# Engineering an Antibody Fv Against a Bacterial Protein

The target is a bacterial aminoglycoside phosphotransferase domain-containing protein.

Target sequence: MASYVLLLKEFENDESVIYKFGPNENVMGKIELNKITRKFSELEGIPDPSIPSKFYFDRAAQRLAVCLVREGGIFPERTAFES

Starting Fv, numbered sequentially along each chain: VH: EVQLVESGGGLVKPGGSLRLSCAASGFTVDDQTMHWVRQTPEKRLEWVATILRGSDSGYFPDSVKGRFTISRDNAKNSLYLQMNSLRAEDTAVYYCARDPFDTRTTIYHIIDVWGQGTTVTVSS VL: DIVMTQTPLSLSVTPGQPASISCKSSQRLSGNSSLILLNWYLQKPGQSPQLLIYYASNRYSGVPDRFSGSGSGTDFTLKISRVEAEDVGVYYCMQDLRVPRTFGGGTKVEIK

Predicted complex (target, then binder):
């Protein structure tokens, strides 16, 4: 069960970061990480009802948590969750 | 017809406390990030507090941290700024302001609507 | 803190003539994304501030197209192509990249 979640950064300041996330650049939802509260919010679901949006959201959140906690709060323009 | 109306300003002595209120209409305060911004007598604008969308706690610049707290009351659709240990430098017109959430336009974290302001004067 | 420096402090403009306001930041506002987190506000006499330009160059809803914003890095400009009487007031830039968010000192625009 290989999984790949592409993340493309749209916004970042000291308070939050917003990424598009999905299986590829053409099919993406939006996720926000609040850097202060460490909460994740799904701003938009993946716009394809056949795609399990929660599966992709959870992997995107996991990748961003690593950025926050283990990579010094550095959020790349482009990154991915791979398993 | 988004509106924000501040109240609770007045004259207070240094070291005193004051609670400002901001009544919102045309939107739900709980769904938005909200701010307090003040304007000094010299007309400088200074950010003083933020409460993030979906959060019960706020954050502040060092100049007011530990003295000010921000909160909302969803039942009254209102925002509050509790100001303690007031100083002369806190004298200002205090505005509440809205930071709308709208993913349809890809507009994130922008202060768009300000109230009319309420005046706080800290003087002996 | 990011210091926002506006020039001029004031300007008087003949109606129908252009106006240009500079805002310089002590740090780059490009940040870690493609968005430039620099906004412009107008405070008309007796009123609260109102949003004109967001992300350096985008006009907010209802703002006339005679207003335009430009710039990148540390240097930003607000231009009014033809000043009208309703454009009188104090213009502020604001950065939203770093906490604390900070404003420029303001530029007062008057009609000659």

Every structure and every effect on binding described here comes from computation, not experiment.

## The CDR-H3 and CDR-H2 loops

The first mutant changes VH phenylalanine 101 to asparagine and VH histidine 109 to phenylalanine. In the starting design, Phe101 rests against target Leu43, while His109 touches target Phe11 and hydrogen-bonds to target Ser16 and Glu32. When you put both mutations into the binder, predicted affinity falls sharply. No reliable bound arrangement emerges, so the cause could be the loss of a hydrophobic contact, of the hydrogen bonds, or of both.

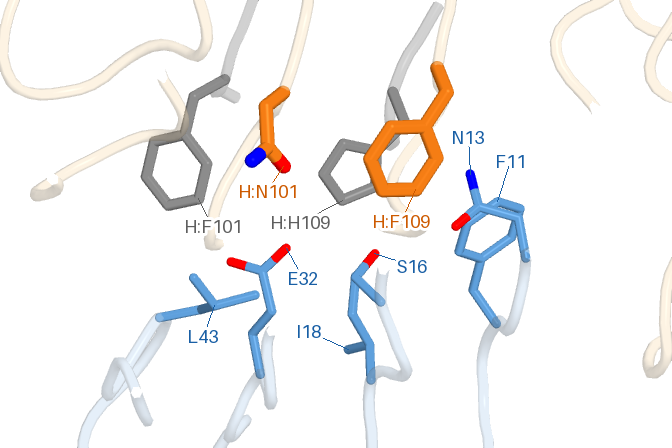
VH phenylalanine 101 to asparagine and histidine 109 to phenylalanine, with old side chains gray, new ones orange, and target residues including Phe11, Ser16, Glu32 and Leu43 blue. These views use one predicted model apiece and draw its polar contacts as dashes; the text follows the consensus of the predictions, so the two can differ.

The next mutation, VH serine 57 to isoleucine, alters a CDR-H2 residue that has no lasting contact with the target. Versus the running best, still the starting design, this mutant is predicted to bind better. Ile57 lies against target Thr37, probably offering a nonpolar surface that serine lacks. VH Leu52 gains contact with target Glu15, and VH Thr106 and Tyr108 pack against target Glu10, although VH His109 loses its bond to target Glu32. Ile57 is carried forward.

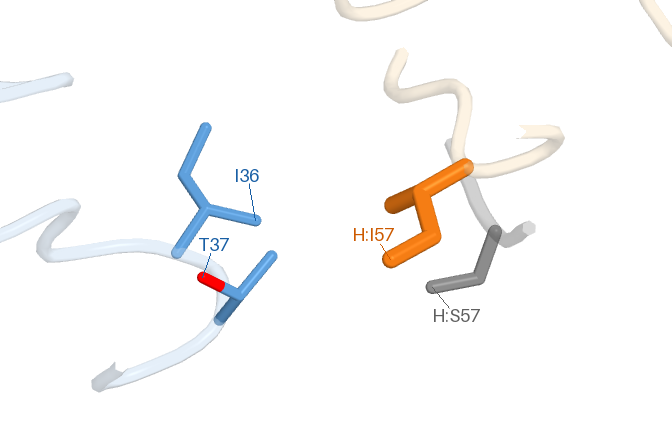
VH serine 57 to isoleucine, with target Ile36 and Thr37.

## Around target Glu10, Asp14 and Glu15

VH threonine 106 to valine is paired with VL arginine 98 to proline. Thr106 touches target Glu10, and Arg98, in CDR-L3, forms a salt bridge with target Asp14. In terms of predicted binding, the pair makes the binder far inferior to the running best. The complex cannot be modelled with confidence. Proline removes a charge and constrains the backbone, while valine removes a hydroxyl group, and either change might be responsible.

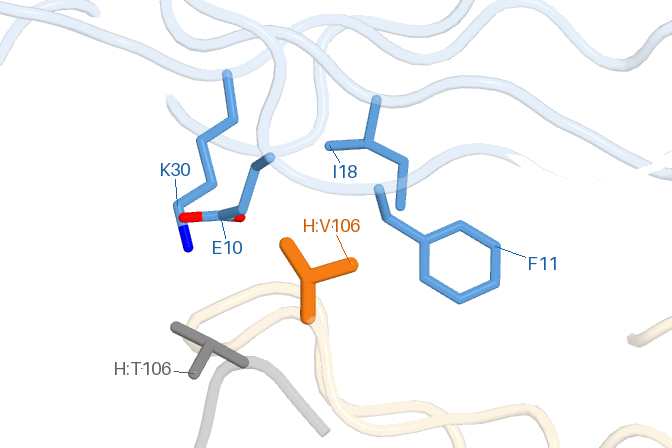
VH threonine 106 to valine, superimposed on the earlier design's pose, with target Glu10, Phe11, Ile18 and Lys30.

A single mutation, VH threonine 106 to glycine, removes the same side chain from beside target Glu10. If it goes ahead, the running best is expected to remain much the better binder. Again there is no dependable placement on the target. Glycine and valine both lack threonine's hydroxyl, which may help shape the loop, but only glycine is tested alone, and it also adds flexibility.

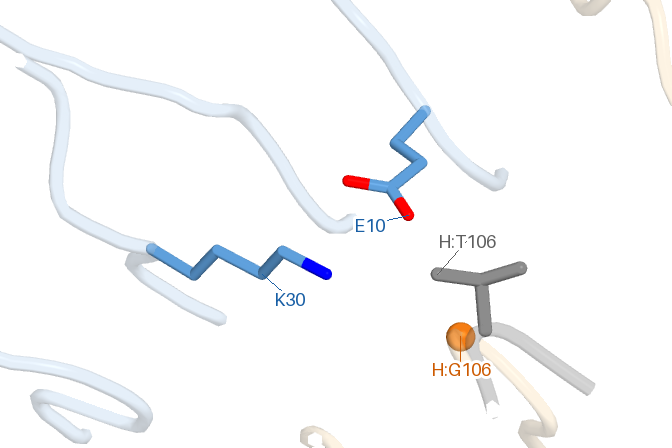
VH threonine 106 to glycine, with target Glu10 and Lys30.

VL valine 99 to tyrosine enlarges a residue that touches target Asp14 and hydrogen-bonds to it through the backbone. With this mutation in the binder, computed affinity falls. Tyr99 keeps both interactions and also reaches target Ile36, but VL Ser34 loses a backbone hydrogen bond to target Glu77. Accommodating the ring may disturb the fit elsewhere, so an added contact need not be a net gain.

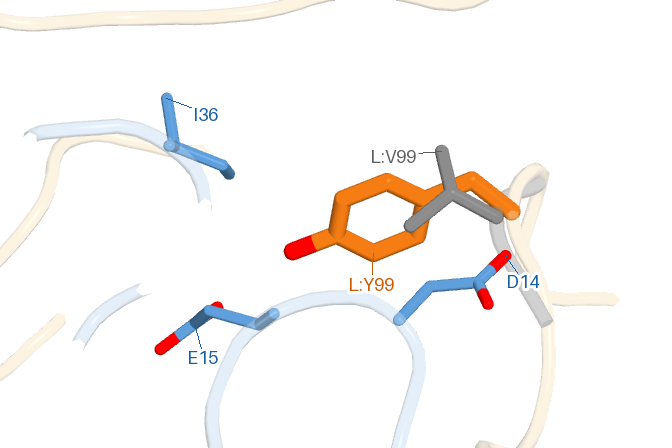
VL valine 99 to tyrosine, with target Asp14, Glu15 and Ile36.

The next mutant combines VH tyrosine 59 to arginine with VH tyrosine 108 to serine. Tyr59 hydrogen-bonds to target Glu15 and touches target Ile36. Tyr108 hydrogen-bonds to target Glu10 and Lys30 and lies against target Glu10, Phe11 and Ile18. Compared with the running best, the mutant is predicted to bind worse. Arg59 forms a salt bridge with target Glu15 and CDR-H2 picks up other contacts, but Ser108 only grazes target Ile18, and VH Thr103 loses its hydrogen bonds. Losing the ring at 108 plausibly outweighs the gains, though the two mutations are not separated.

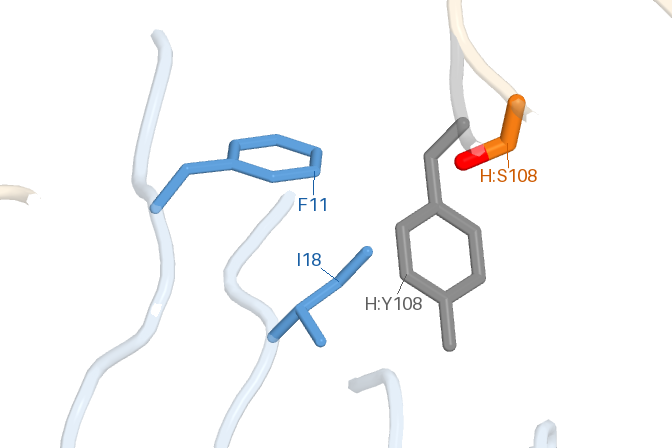
VH tyrosine 108 to serine, with the old binder superimposed on the new pose beside target Phe11 and Ile18.

## CDR-L1 and CDR-H3 along the target's strands

VL asparagine 32 to serine comes with VL leucine 35 to tyrosine. Asn32 makes a backbone hydrogen bond to target Lys9, and Leu35 contacts target Phe11. For binding the target, these mutations are predicted to make the binder superior to the running best. Ser32 bonds to the backbone of target Glu10, and Tyr35 spans target Glu10 and Phe11, although VL Ser34 lets go of target Glu77. The broader ring, the new hydrogen bond or both may account for the gain. Both mutations are carried forward.

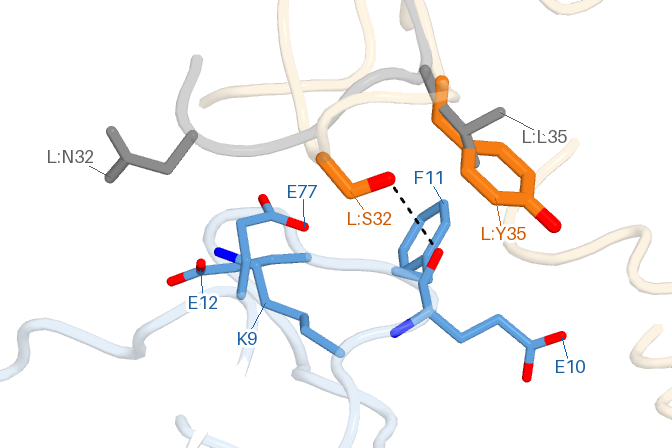
VL asparagine 32 to serine and leucine 35 to tyrosine, with the old binder superimposed on the new pose beside target Lys9, Glu10, Phe11, Glu12 and Glu77.

VH threonine 103 to tryptophan is paired with VL glycine 31 to glutamate. Thr103 touches target Leu43 and makes a backbone hydrogen bond to target Lys30, while Gly31 just brushes target Lys9 and Glu12. If these mutations go ahead, the running best is expected to be roughly matched as a binder. Trp103 keeps the old contacts and adds target Glu44, Glu31 finds no stable partner, and VL Ser32 loses its bond to target Glu10. Small gains and losses may cancel, and neither mutation is kept.

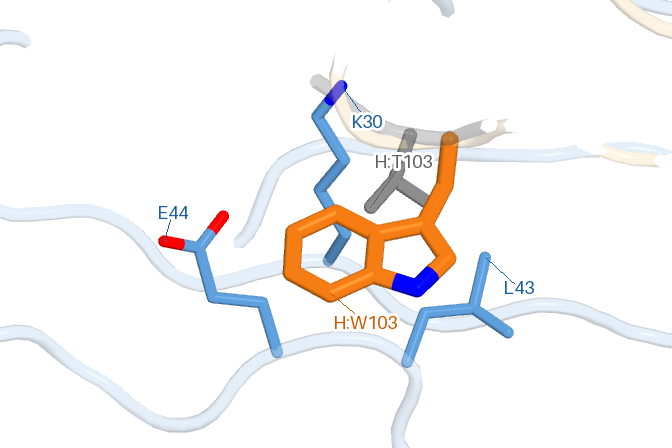
VH threonine 103 to tryptophan, with target Lys30, Leu43 and Glu44.

VH histidine 109 to isoleucine replaces a ring that now touches target Phe11 and Glu15 and hydrogen-bonds to target Ser16. When you make this mutation, predicted affinity drops steeply, and no trustworthy complex is obtained. The site probably needs histidine's combination of a compact, flat ring and polar nitrogens, which neither isoleucine nor the earlier phenylalanine supplies.

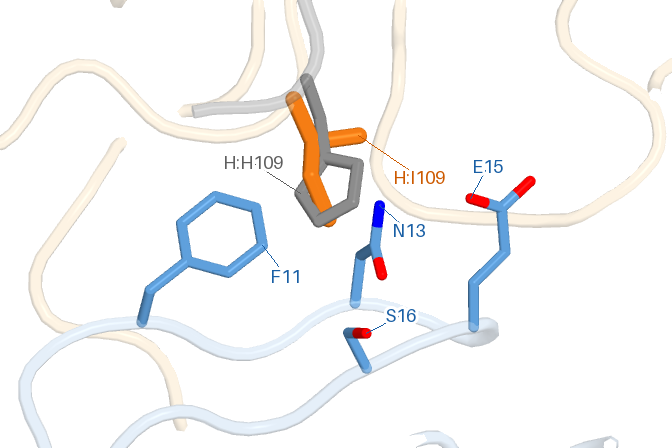
VH histidine 109 to isoleucine, with target Phe11, Asn13, Glu15 and Ser16.

The next mutant changes VL glycine 31 to tyrosine and VL tyrosine 35 to leucine. Gly31 skims target Lys9 and Glu12, and Tyr35 covers target Glu10 and Phe11. Versus the running best, the modelled mutant binds far worse. Leu35 keeps the same partners and Tyr31 makes no steady contact, but the binder shifts. VH Phe101 leaves target Ile18, and VH Tyr108 loses its bond to target Glu10 and its contact with target Phe11. Earlier designs accommodate Leu35, so bulk at 31 may contribute to the shift.

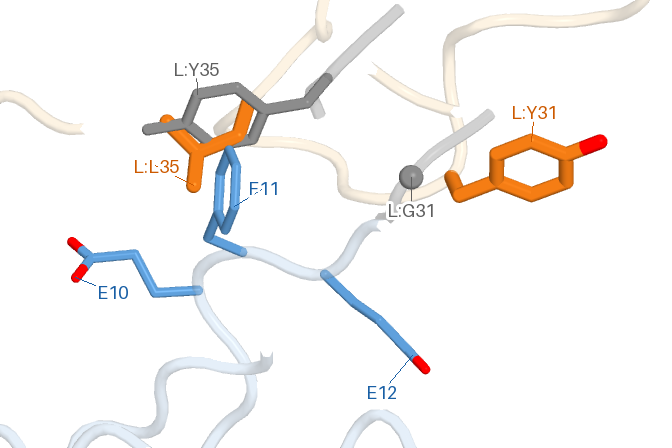
VL glycine 31 to tyrosine and tyrosine 35 to leucine, with target Glu10, Phe11 and Glu12.

VL serine 32 to histidine is combined with VL leucine 37 to arginine. Ser32 bonds to the backbone of target Glu10, and Leu37 sits against target Phe11 and Asn13. In terms of computed binding, the result is greatly inferior to the running best. His32 touches target Glu77 in place of the old hydrogen bond, and Arg37 retains only target Phe11. The lost interactions and the cost of placing a charge at a hydrophobic contact are both plausible causes.

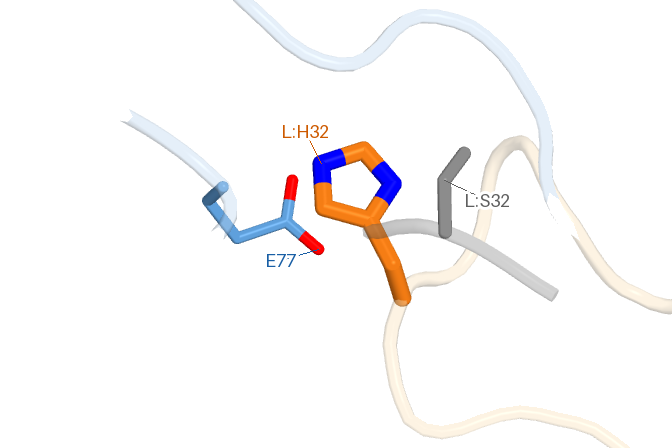
VL serine 32 to histidine, with the old binder superimposed on the new pose beside target Glu77.

VL glycine 31 to tyrosine returns, now with VL leucine 97 to phenylalanine. Gly31 lightly touches target Lys9 and Glu12, and Leu97 shares a backbone-to-backbone hydrogen bond with target Asp14. If both are made, the running best is predicted to stay the better binder. Phe97 preserves the backbone bond and Tyr31 meets target Glu12, but VL Ser32 trades its bond to target Glu10 for contact with target Glu77. A ring at 31 may displace CDR-L1, although Phe97 could share the blame.

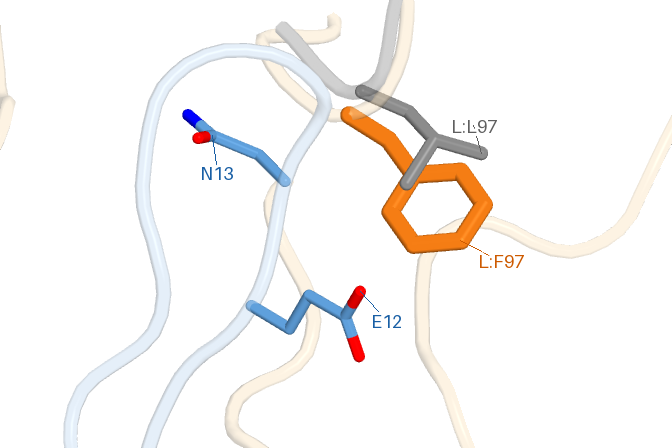
VL leucine 97 to phenylalanine, with target Glu12 and Asn13.

VL glycine 31 to glutamate is next tested alone, at the same spot beside target Lys9 and Glu12. When you put it into the binder, predicted affinity holds about level. Glu31 again has no lasting partner. VL Ser32 loses its bond to target Glu10 but gains one to target Lys9, VL Ser33 touches target Phe11, and VL Ser34 bonds to the backbone of target Glu10. The loop seems to exchange one set of contacts for a comparable one, and the mutation is not kept.

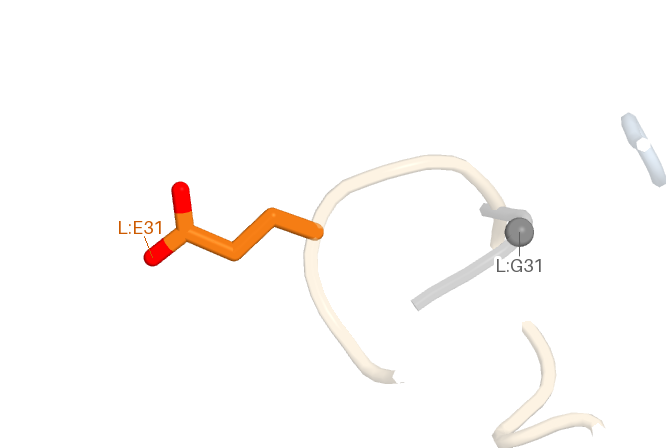
VL glycine 31 to glutamate, with the old binder superimposed on the new pose and no target residue near enough to draw.

## The loops facing target Phe11 and Asp14

VH tyrosine 108 to aspartate replaces the side chain that covers target Phe11 and Ile18 and hydrogen-bonds to target Glu10 and Lys30. Against the running best, this mutant is predicted to bind far worse, with no well-defined complex. Aspartate is probably too short to fill the site and would bring negative charge near target Glu10. The earlier serine mutant is also consistent with a need for the ring.

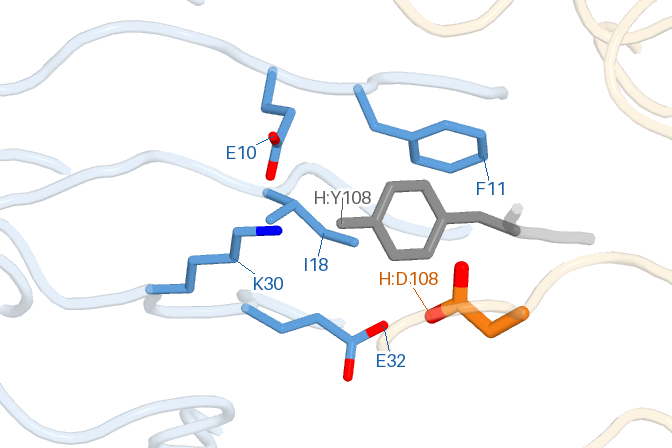
VH tyrosine 108 to aspartate, with target Glu10, Phe11, Ile18, Lys30 and Glu32.

VH histidine 109 to phenylalanine is now paired with VL valine 99 to tyrosine. His109 engages target Phe11, Glu15 and Ser16, and Val99 engages target Asp14. As a binder of the target, the mutant is predicted to be far inferior to the running best, and its placement is uncertain. Tyr99 alone has a milder effect in an earlier background, which suggests, without isolating it, that losing histidine's hydrogen bonding adds to the damage.

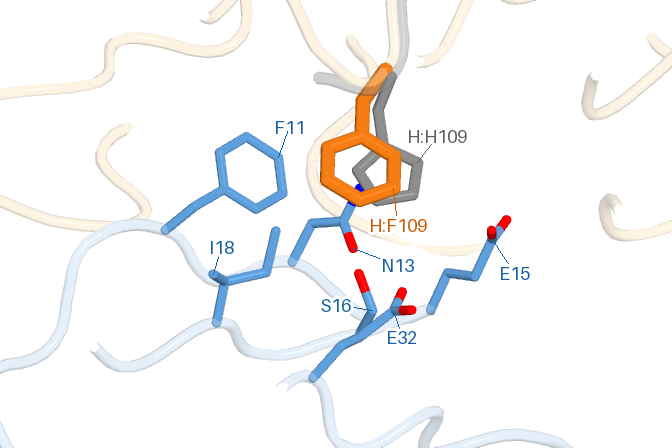
VH histidine 109 to phenylalanine, superimposed on the earlier design's pose, with target residues including Phe11, Glu15 and Ser16.

VL glycine 31 to lysine is combined with VL valine 99 to isoleucine. Gly31 makes only glancing contact with target Lys9 and Glu12, while Val99 touches target Asp14 and bonds to it through the backbone. If these mutations go ahead, the running best is expected to be outperformed. Ile99 keeps valine's contacts. Lys31 makes a backbone hydrogen bond to target Lys9, lies along target Glu12 and forms a salt bridge with target Asp14. These gains plausibly outweigh repulsion from nearby target Lys35, though neither mutation is tested alone. Both are kept.

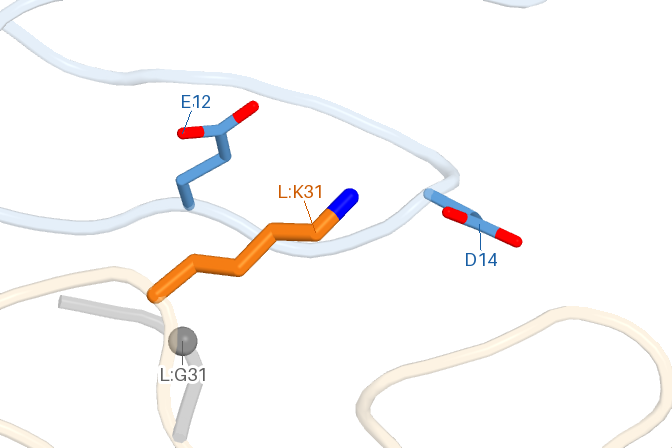
VL glycine 31 to lysine, with target Glu12 and Asp14.

## The whole interface

The best design overall carries VH Ile57 and VL Lys31, Ser32, Tyr35 and Ile99. Its interface is modelled with confidence, and it is predicted to bind far better than the start.

Final sequence: VH: EVQLVESGGGLVKPGGSLRLSCAASGFTVDDQTMHWVRQTPEKRLEWVATILRGSDIGYFPDSVKGRFTISRDNAKNSLYLQMNSLRAEDTAVYYCARDPFDTRTTIYHIIDVWGQGTTVTVSS VL: DIVMTQTPLSLSVTPGQPASISCKSSQRLSKSSSYILLNWYLQKPGQSPQLLIYYASNRYSGVPDRFSGSGSGTDFTLKISRVEAEDVGVYYCMQDLRIPRTFGGGTKVEIK

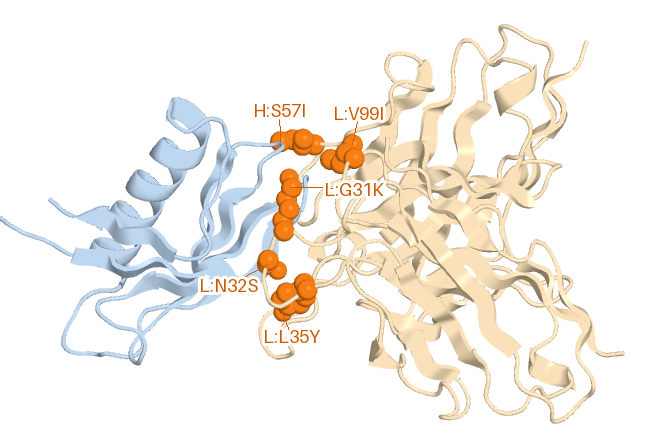
The final complex, with the target pale blue, the binder pale orange, and side chains that differ from the start shown as orange spheres.

The predictions favor a binder that surrounds target Phe11 with rings and nonpolar side chains while satisfying the polar groups nearby. The clearest preferences are for tyrosine at VH 108 and histidine at VH 109, which both pack and hydrogen-bond, and for threonine at VH 106. VL Tyr35 and Leu37 complete the cover of target Phe11, while VH Phe101 and Ile57 extend the packing to target Leu43 and Thr37, respectively.

At the target's acidic loop, the favored design supplies positive charges and hydrogen bonds. VL Lys31 and Arg98 meet target Asp14, VL Arg101 and VH Tyr59 meet target Glu15, and the CDR-L3 backbone holds target Asn13 and Asp14. A branched aliphatic residue suits VL 99.

The predictions argue against small polar or acidic residues at VH 108, purely hydrophobic ones at VH 109, glycine at VH 106 and tyrosine at VL 99. On the weaker evidence of paired mutations, they also disfavor tyrosine at VL 31, arginine at VL 37 and proline at VL 98.